# A minibinder on the strand and helices of a DUF3806 protein

The surface this binder covers, on a DUF3806 domain-containing protein from Bacillales, is made of a short β-strand, neighboring helices and the loops around them. The binder has 67 residues. Every structure and outcome here is computed, and none rests on a binding experiment.

Target sequence: MLVSPNEKIIHDNCETAIEYGKSFHKNLDYSETSITEVEEILDYYSKELNPGWIKSVIRTITRRKPTTNQLQSMALIWGVYLGEVIRNHNLDRCNWYVENVFGDGEVLHLQVGSVKAFPIDKVYKRLMNGPEDNILSFYDVIKYNVLEKESHS

Starting binder: MSRRRRFLVIDRPRDDEGREKSFSLIVEVDLSSSPLRVRVYLLNGDLLLMAELDDVRFFDAEVEEVQ

Co-folded model of the target and the binder:
Amino acid sequence: MLVSPNEKIIHDNCETAIEYGKSFHKNLDYSETSITEVEEILDYYSKELNPGWIKSVIRTITRRKPTTNQLQSMALIWGVYLGEVIRNHNLDRCNWYVENVFGDGEVLHLQVGSVKAFPIDKVYKRLMNGPEDNILSFYDVIKYNVLEKESHS
Amino acid sequence: MSRRRRFLVIDRPRDDEGREKSFSLIVEVDLSSSPLRVRVYLLNGDLLLMAELDDVRFFDAEVEEVQ
């Protein structure tokens, strides 16, 4: 069942993203180019998660990895912003929903027609897995494989 | 019995400046669904999107079934 999220969740996480962007001297204005700026911010954060193998061994022993809650909070902030960039460029066709997509809990996601996209999960995986899993490729797939189809009707 | 089939898709859309972009994706088709549903993954296994097949456009794509 598709349920609209509380709009305050979307607004507050985007405001947080914009405010953190100012700390990085970036103007997050919902433009497509601001996605590159977010990717640079995520790269900074992910370096704290993926040190060299020697530092990784030390962190395992000392348990200095970020908590799951910290990673989920970052994924929510930046993933909601990324989703809003997508939605702002497609206001009539793209919306946020909450749904038990995978059978193991409610998931806040974007939907365009039958297409469900998961920007929050994408940011989480970007933080965990490093730059091969970047948000620019995610945005480009949405843009060219979904949104461009809809705009060429 | 396998009701899901997986395809390596190398899609080549063009950007706003006419330059070719290339995406290597795994498209998993649920053959038991009507209309056909797909899951699209990066090569590293990350799920990007779920859709009905007809809602996803591929441009000049090379397609090969994989395990």

Each round mutates the reference, the best design so far, and only a favored variant replaces it. Residues numbered above 100 belong to the target; the others are the binder's unless stated.

## The binder's strands and loops

Round 1 tries p.Lys21Arg with p.Leu49Glu, and the calculation disfavors the pair. The first keeps a positive charge in a loop, while the second replaces a hydrophobic side chain on strand 4 with an acid. Neither the start nor the variant docks convincingly, so contacts cannot explain the difference.

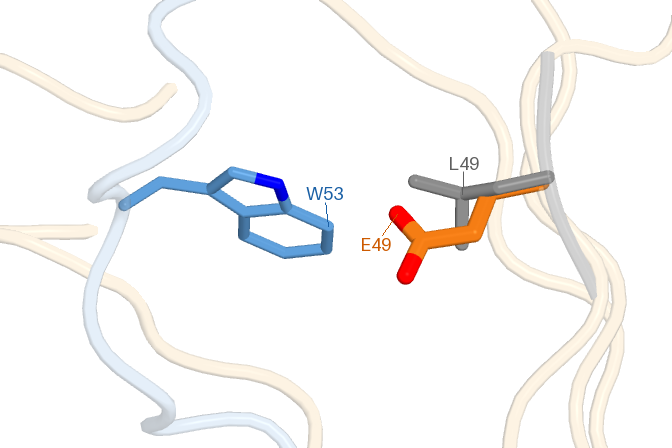
The p.Leu49Glu site and target Trp53, with the old binder laid onto the new pose; close-ups show the old side chain gray, the new orange and target residues blue. These views use one predicted model apiece and draw its polar contacts as dashes; the text counts only contacts that most of the models share.

In round 2, p.Asp11Glu, p.Arg14Tyr and p.Asp55Asn are together disfavored. They lengthen an acid on strand 1 and remove two loop charges, and the binder's placement remains uncertain.

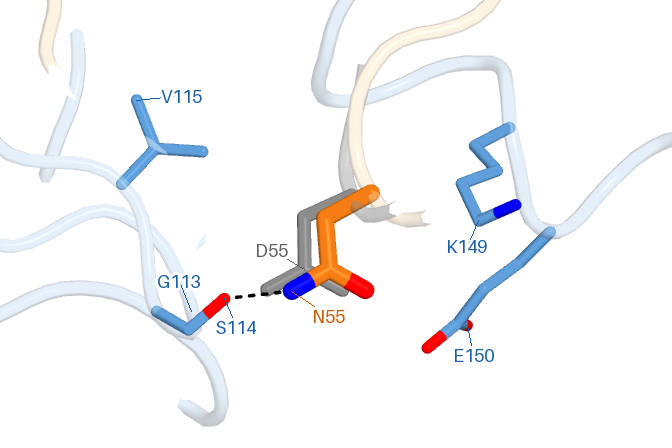
The p.Asp55Asn site with target Ser114, Val115, Lys149 and Glu150.

Round 3 combines p.Lys21Leu, p.Leu42Ile and p.Phe58Tyr, and is also disfavored. One loop loses a charge, another gains a hydroxyl, and strand 3 takes a β-branched residue, still with no reliable interface to interpret.

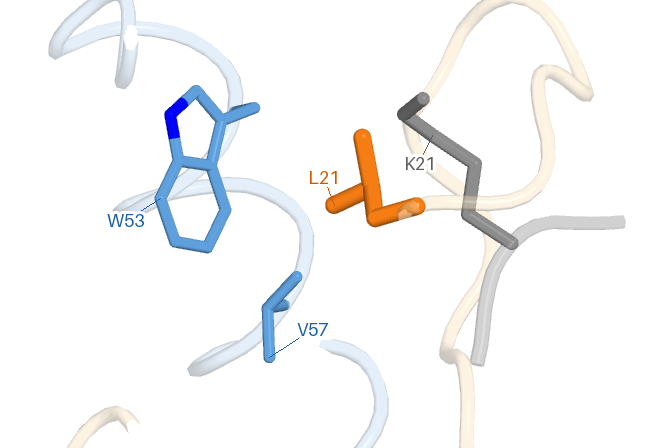
The p.Lys21Leu site with target Trp53 and Val57, the old binder laid onto the new pose.

Round 4 brings p.Asp16Glu, p.Leu49Phe and p.Phe59Tyr, which the calculation strongly favors. The binder now has a defined position. Phe49 rests against Val115 and Ala117 of the target strand and the helical Val141, Ile142 and Val146. Tyr59 lies against Tyr144 and hydrogen-bonds to its backbone, while Glu16 forms a salt bridge with Lys143. A ring spanning that hydrophobic patch is a plausible anchor, though this round cannot apportion credit. All three mutations enter the reference.

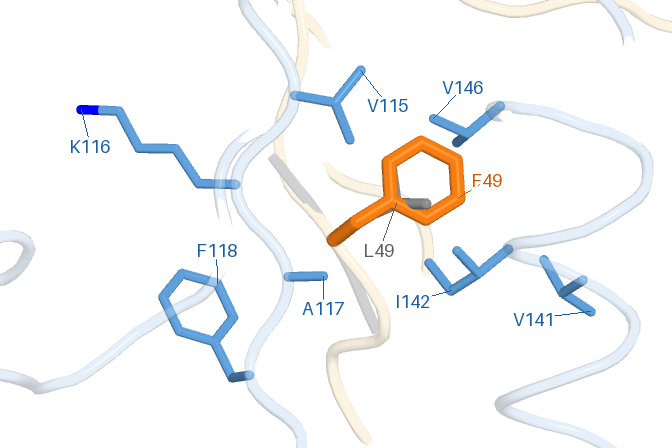
The p.Leu49Phe site with target Val115, Ala117, Val141, Ile142 and Val146.

## The target helix around Val141 and Tyr144

In round 5, p.Leu25Ser alone is strongly disfavored. Leu25, on strand 2, leans on Val141, whereas serine makes no lasting target contact. Asp46 also switches its salt bridge from Lys122 to Lys125, but lost hydrophobic packing is the likelier cause.

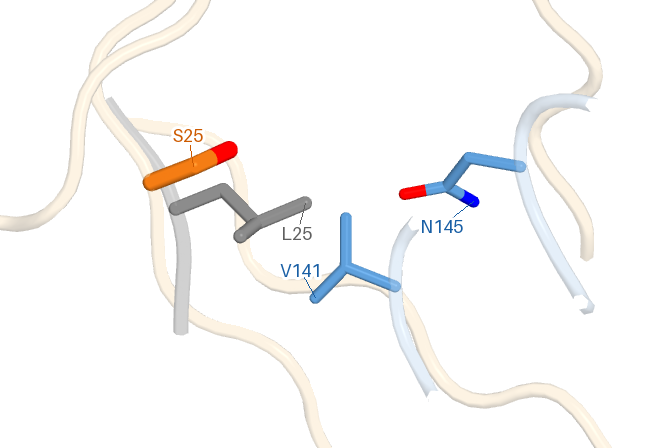
The p.Leu25Ser site with target Val141 and Asn145.

Round 6 tests p.Asp11Gln, p.Asp15Ile and p.Tyr59Met, a set the calculation disfavors. Gln11 keeps the hydrogen bond to Asn145, and Ile15 gives up only a glancing contact with Tyr144. Met59 loses both the packing and the backbone hydrogen bond at Tyr144, merely brushing the target's tail. Lys21 leaves Tyr144 too, so uncovering that ring may be the cost.

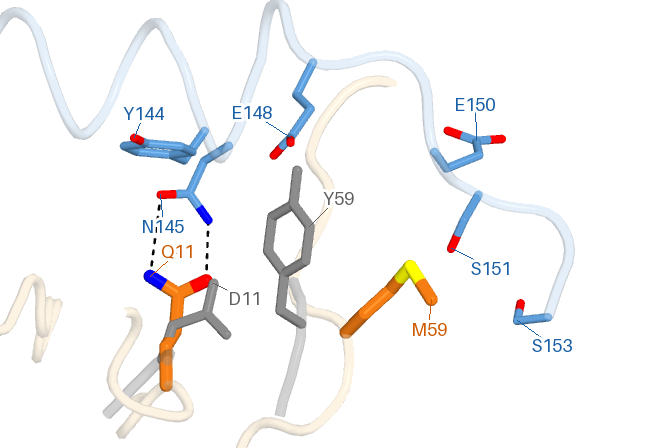
The p.Tyr59Met and p.Asp11Gln sites with target Tyr144, Asn145, Glu150, Ser151 and Ser153.

## The strand pairing and the region around Lys122

Round 7 introduces p.Leu42Lys, p.Met50Ile and p.Arg57Lys; the combination is favored and carried forward. Where Leu42 only grazes the target, Lys42 hydrogen-bonds to Ser137 and the Glu132 backbone, albeit near the like charge of Lys122. Ile50 keeps the main-chain bond to Lys116 and the contact with Phe118, though not Phe102. Lys57 keeps the backbone bonds to Asn145 but loses arginine's bond to His152. The new polar contacts at 42 may account for the gain.

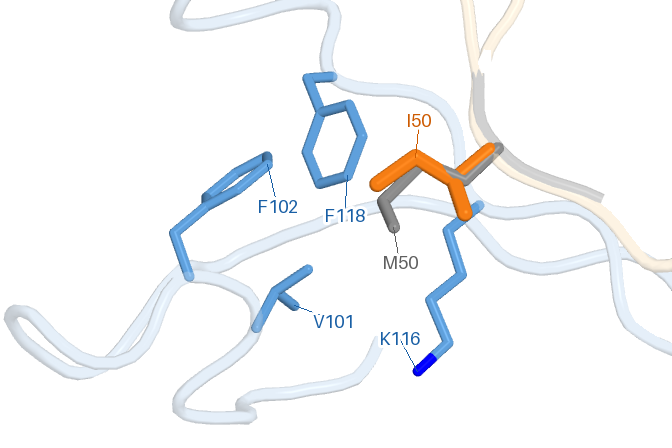
The p.Met50Ile site with target Val101, Phe102, Lys116 and Phe118.

Round 8 pairs p.Ser32Asp with p.Lys42Ser, and the calculation favors them, so both join the reference. Position 32 has no steady target partner before or after. Ser42 trades lysine's hydrogen bonds for one to Asp133 and removes the positive charge beside Lys122, plausibly relieving repulsion.

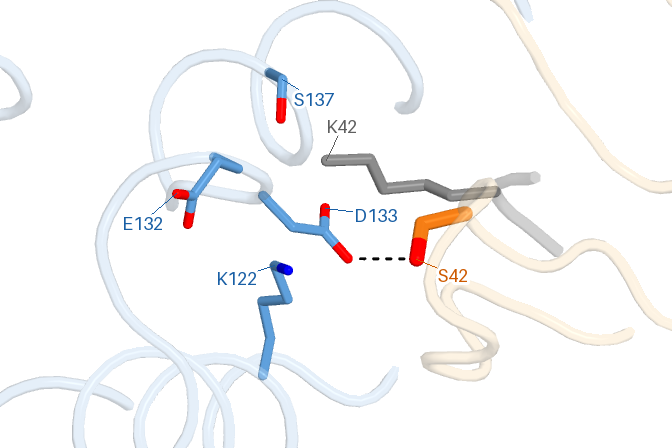
The p.Lys42Ser site with target Lys122, Glu132, Asp133 and Ser137.

With p.Asp15His and p.Asp46Arg, round 9 is strongly disfavored. The binder can no longer be placed reliably. In the reference, Asp15 only skims Tyr144, but Asp46 pairs with Lys122 and lies against Lys125. An arginine facing those lysines is therefore my main suspect.

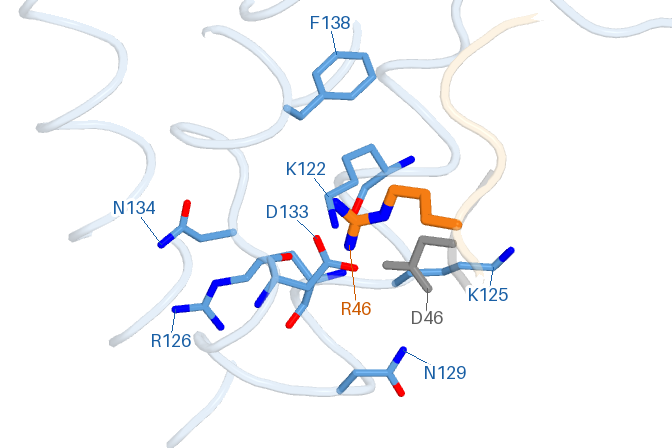
The p.Asp46Arg site with target Lys122, Lys125, Arg126 and Asp133, the variant laid onto the reference pose.

## Binder strand 4

Round 10 makes p.Leu47Met and p.Tyr59Ser, and the result is disfavored. Leu47 touches both Phe102 and Phe118, whereas methionine retains only Phe102. Ser59 loses tyrosine's packing against Tyr144 and its hydrogen bonds to the Tyr144 and Glu148 backbones. Either loss could matter.

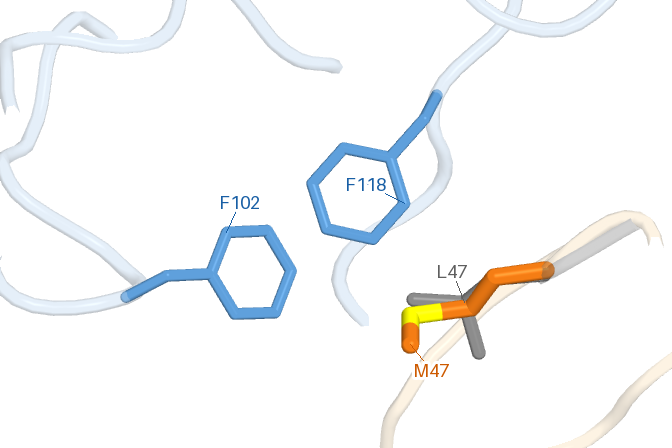
The p.Leu47Met site with target Phe102 and Phe118.

Round 11 isolates p.Phe49Met, which the calculation disfavors. Methionine still reaches Val115 and Val146 but lets go of Ala117, Val141 and Ile142. A flexible chain apparently fills this patch less well than a broad ring.

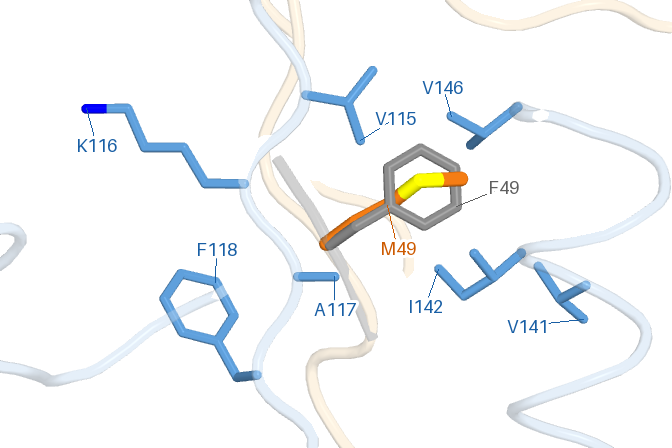
The p.Phe49Met site with target Val115, Ala117, Val141, Ile142 and Val146.

In round 12, p.Leu48Met, p.Phe49Met and p.Ala51Ser are strongly disfavored as a group. Met49 again misses Val141 and Ile142. Met48 keeps Phe138 and Val141, loses Lys122 and adds a main-chain bond to Phe118; Ser51 keeps Val115 and adds a hydrogen bond to Ser114. The new bonds seem not to repay the thinner packing.

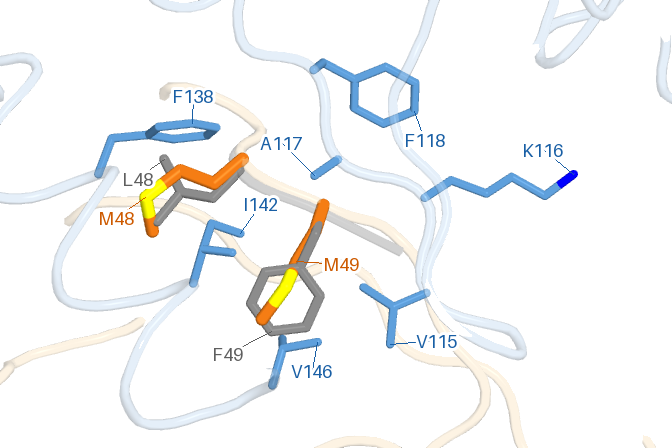
The p.Phe49Met and p.Leu48Met sites with target Val115, Phe118, Phe138 and Ile142.

Round 13 tries p.Asp15Arg, p.Phe49Tyr and p.Glu52Leu, and the calculation strongly disfavors them. Tyr49 retains phenylalanine's partners and adds a hydrogen bond to Asn145, though partly burying a hydroxyl may be costly. Arg15 engages Tyr144 but brings its charge near Lys143. Leu52 largely withdraws from Ser114, and Asp55 loses its bond there too. The contacts single out no one cause.

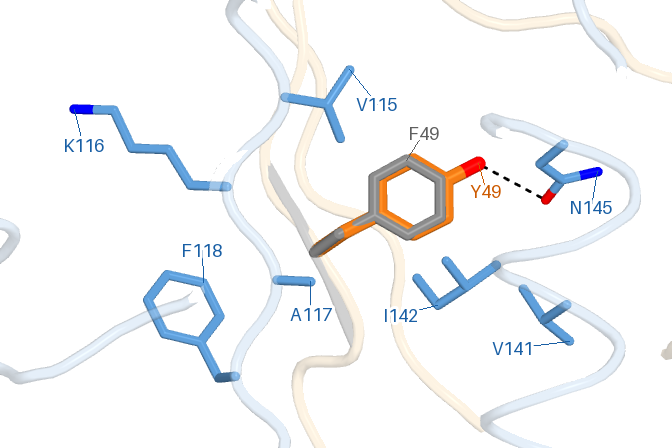
The p.Phe49Tyr site with target Val115, Ala117, Val141, Ile142 and Asn145.

## Binder strand 2 and the preceding loop

Round 14 makes one mutation, p.Ser24Asp, which is favored and becomes part of the reference. Neither side chain holds a target contact, but neighboring Phe23 gains packing against Asn145. The effect may be indirect, and the contacts say little more.

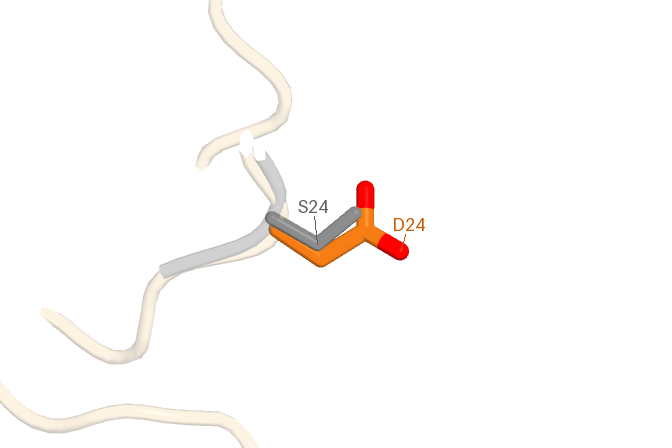
The p.Ser24Asp site, with no target residue near enough to draw.

Round 15 makes p.Arg14Ser, which is strongly disfavored. Arg14 only brushes Tyr144, yet without it the docking becomes uncertain. So light a contact does not explain this; perhaps arginine supports the loop's shape.

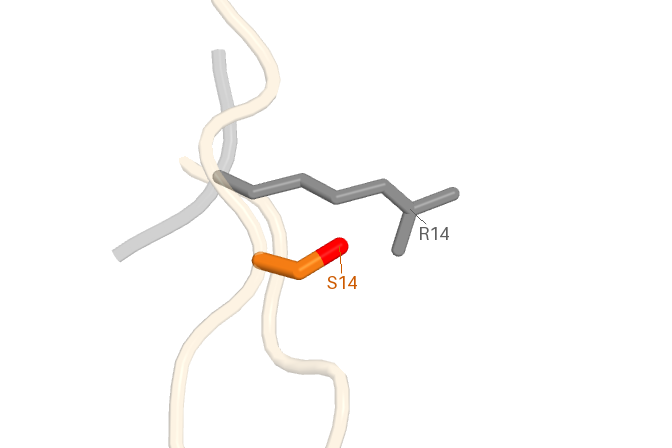
The p.Arg14Ser site, the variant laid onto the reference pose, with no target residue near enough to draw.

In round 16 come p.Pro13Gly, p.Phe23Leu and p.Asn44Gln, strongly disfavored by the calculation. No dependable complex remains. In the reference, Pro13 rests on Tyr144, Phe23 spans Asp140, Val141, Tyr144 and Asn145, and Asn44 touches Asp133. A looser loop and a smaller side chain at 23 could both erode coverage of the helix.

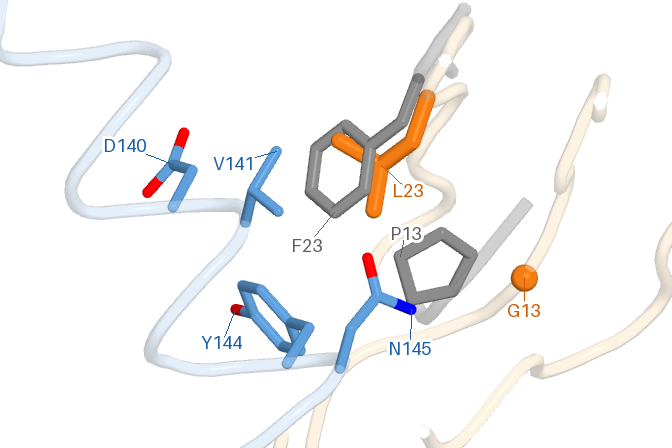
The p.Phe23Leu and p.Pro13Gly sites with target Asp140, Val141, Tyr144 and Asn145, the variant laid onto the reference pose.

## The surface around Val115 and Phe138

Round 17 combines p.Leu47Val, p.Phe49Met and p.Ala51Met, and is strongly disfavored. The variant has no well-defined placement, leaving only the old contacts to go on. Valine may fall short of Phe102 and Phe118, Met49 is already disfavored alone, and Met51 may crowd Val115, where alanine fits.

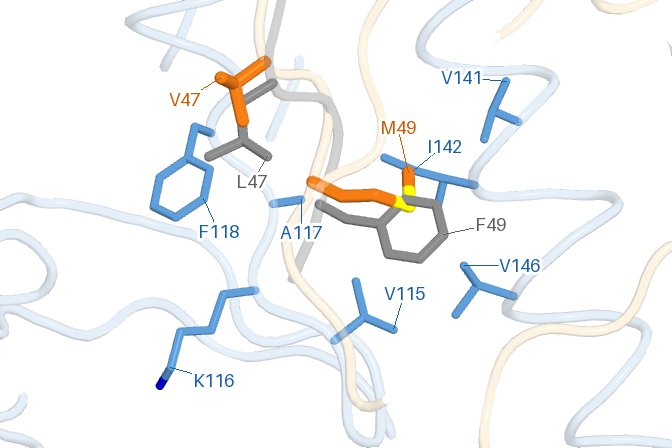
The p.Phe49Met and p.Leu47Val sites with target Val115, Phe118, Val141 and Val146.

Round 18 pairs p.Leu25Glu with p.Leu48Phe; the calculation strongly disfavors them. The binder's position again becomes uncertain. Both leucines touch Val141 in the reference, and Leu48 also meets Phe138. A carboxylate probably suits that nonpolar spot poorly, and a ring at 48 may be too bulky.

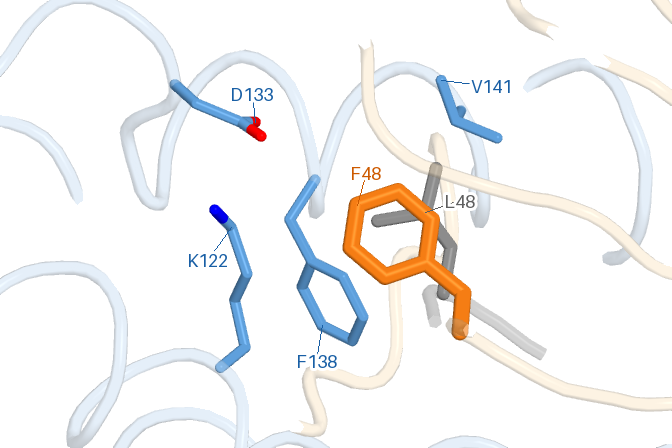
The p.Leu48Phe site with target Lys122, Asp133, Phe138 and Val141, the variant laid onto the reference pose.

## The whole interface

The best design is the reference from round 14, strongly favored over the start and with a confidently predicted interface. It carries p.Asp16Glu, p.Ser24Asp, p.Ser32Asp, p.Leu42Ser, p.Leu49Phe, p.Met50Ile, p.Arg57Lys and p.Phe59Tyr.

Final binder: MSRRRRFLVIDRPRDEEGREKSFDLIVEVDLDSSPLRVRVYSLNGDLLFIAELDDVKFYDAEVEEVQ

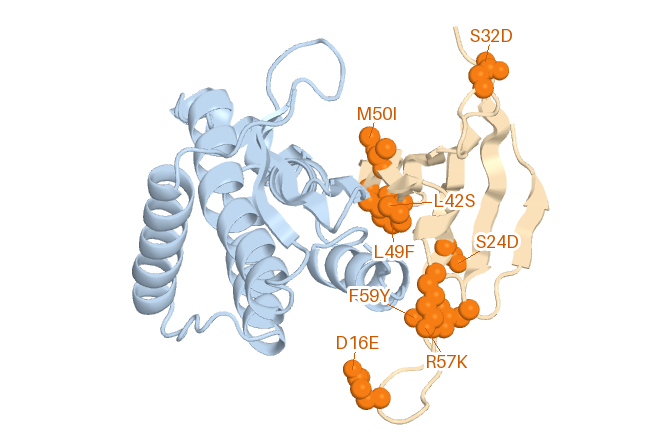
The final complex, target pale blue and binder pale orange, with side chains that differ from the start as orange spheres.

The predictions favor a hydrophobic center, with phenylalanine at binder position 49 bridging the target's strand and helix, and leucine at 25 against Val141. Single mutations support both. Combined mutations suggest keeping leucines at 47 and 48, a small Ala51, and Pro13, Phe23 and Tyr59 around Tyr144. Main-chain hydrogen bonds tie position 50 to Lys116 and position 57 to Asn145.

At the rim, the favored model has acids at 16 and 46 facing Lys143 and Lys122, and a small polar residue at 42 beside Asp133. Arg14 and Asp24 are each preferred to serine despite little or no target contact. What the predictions advise against is thinning the central packing, putting polar groups into it, or pointing positive charges at the target's lysines.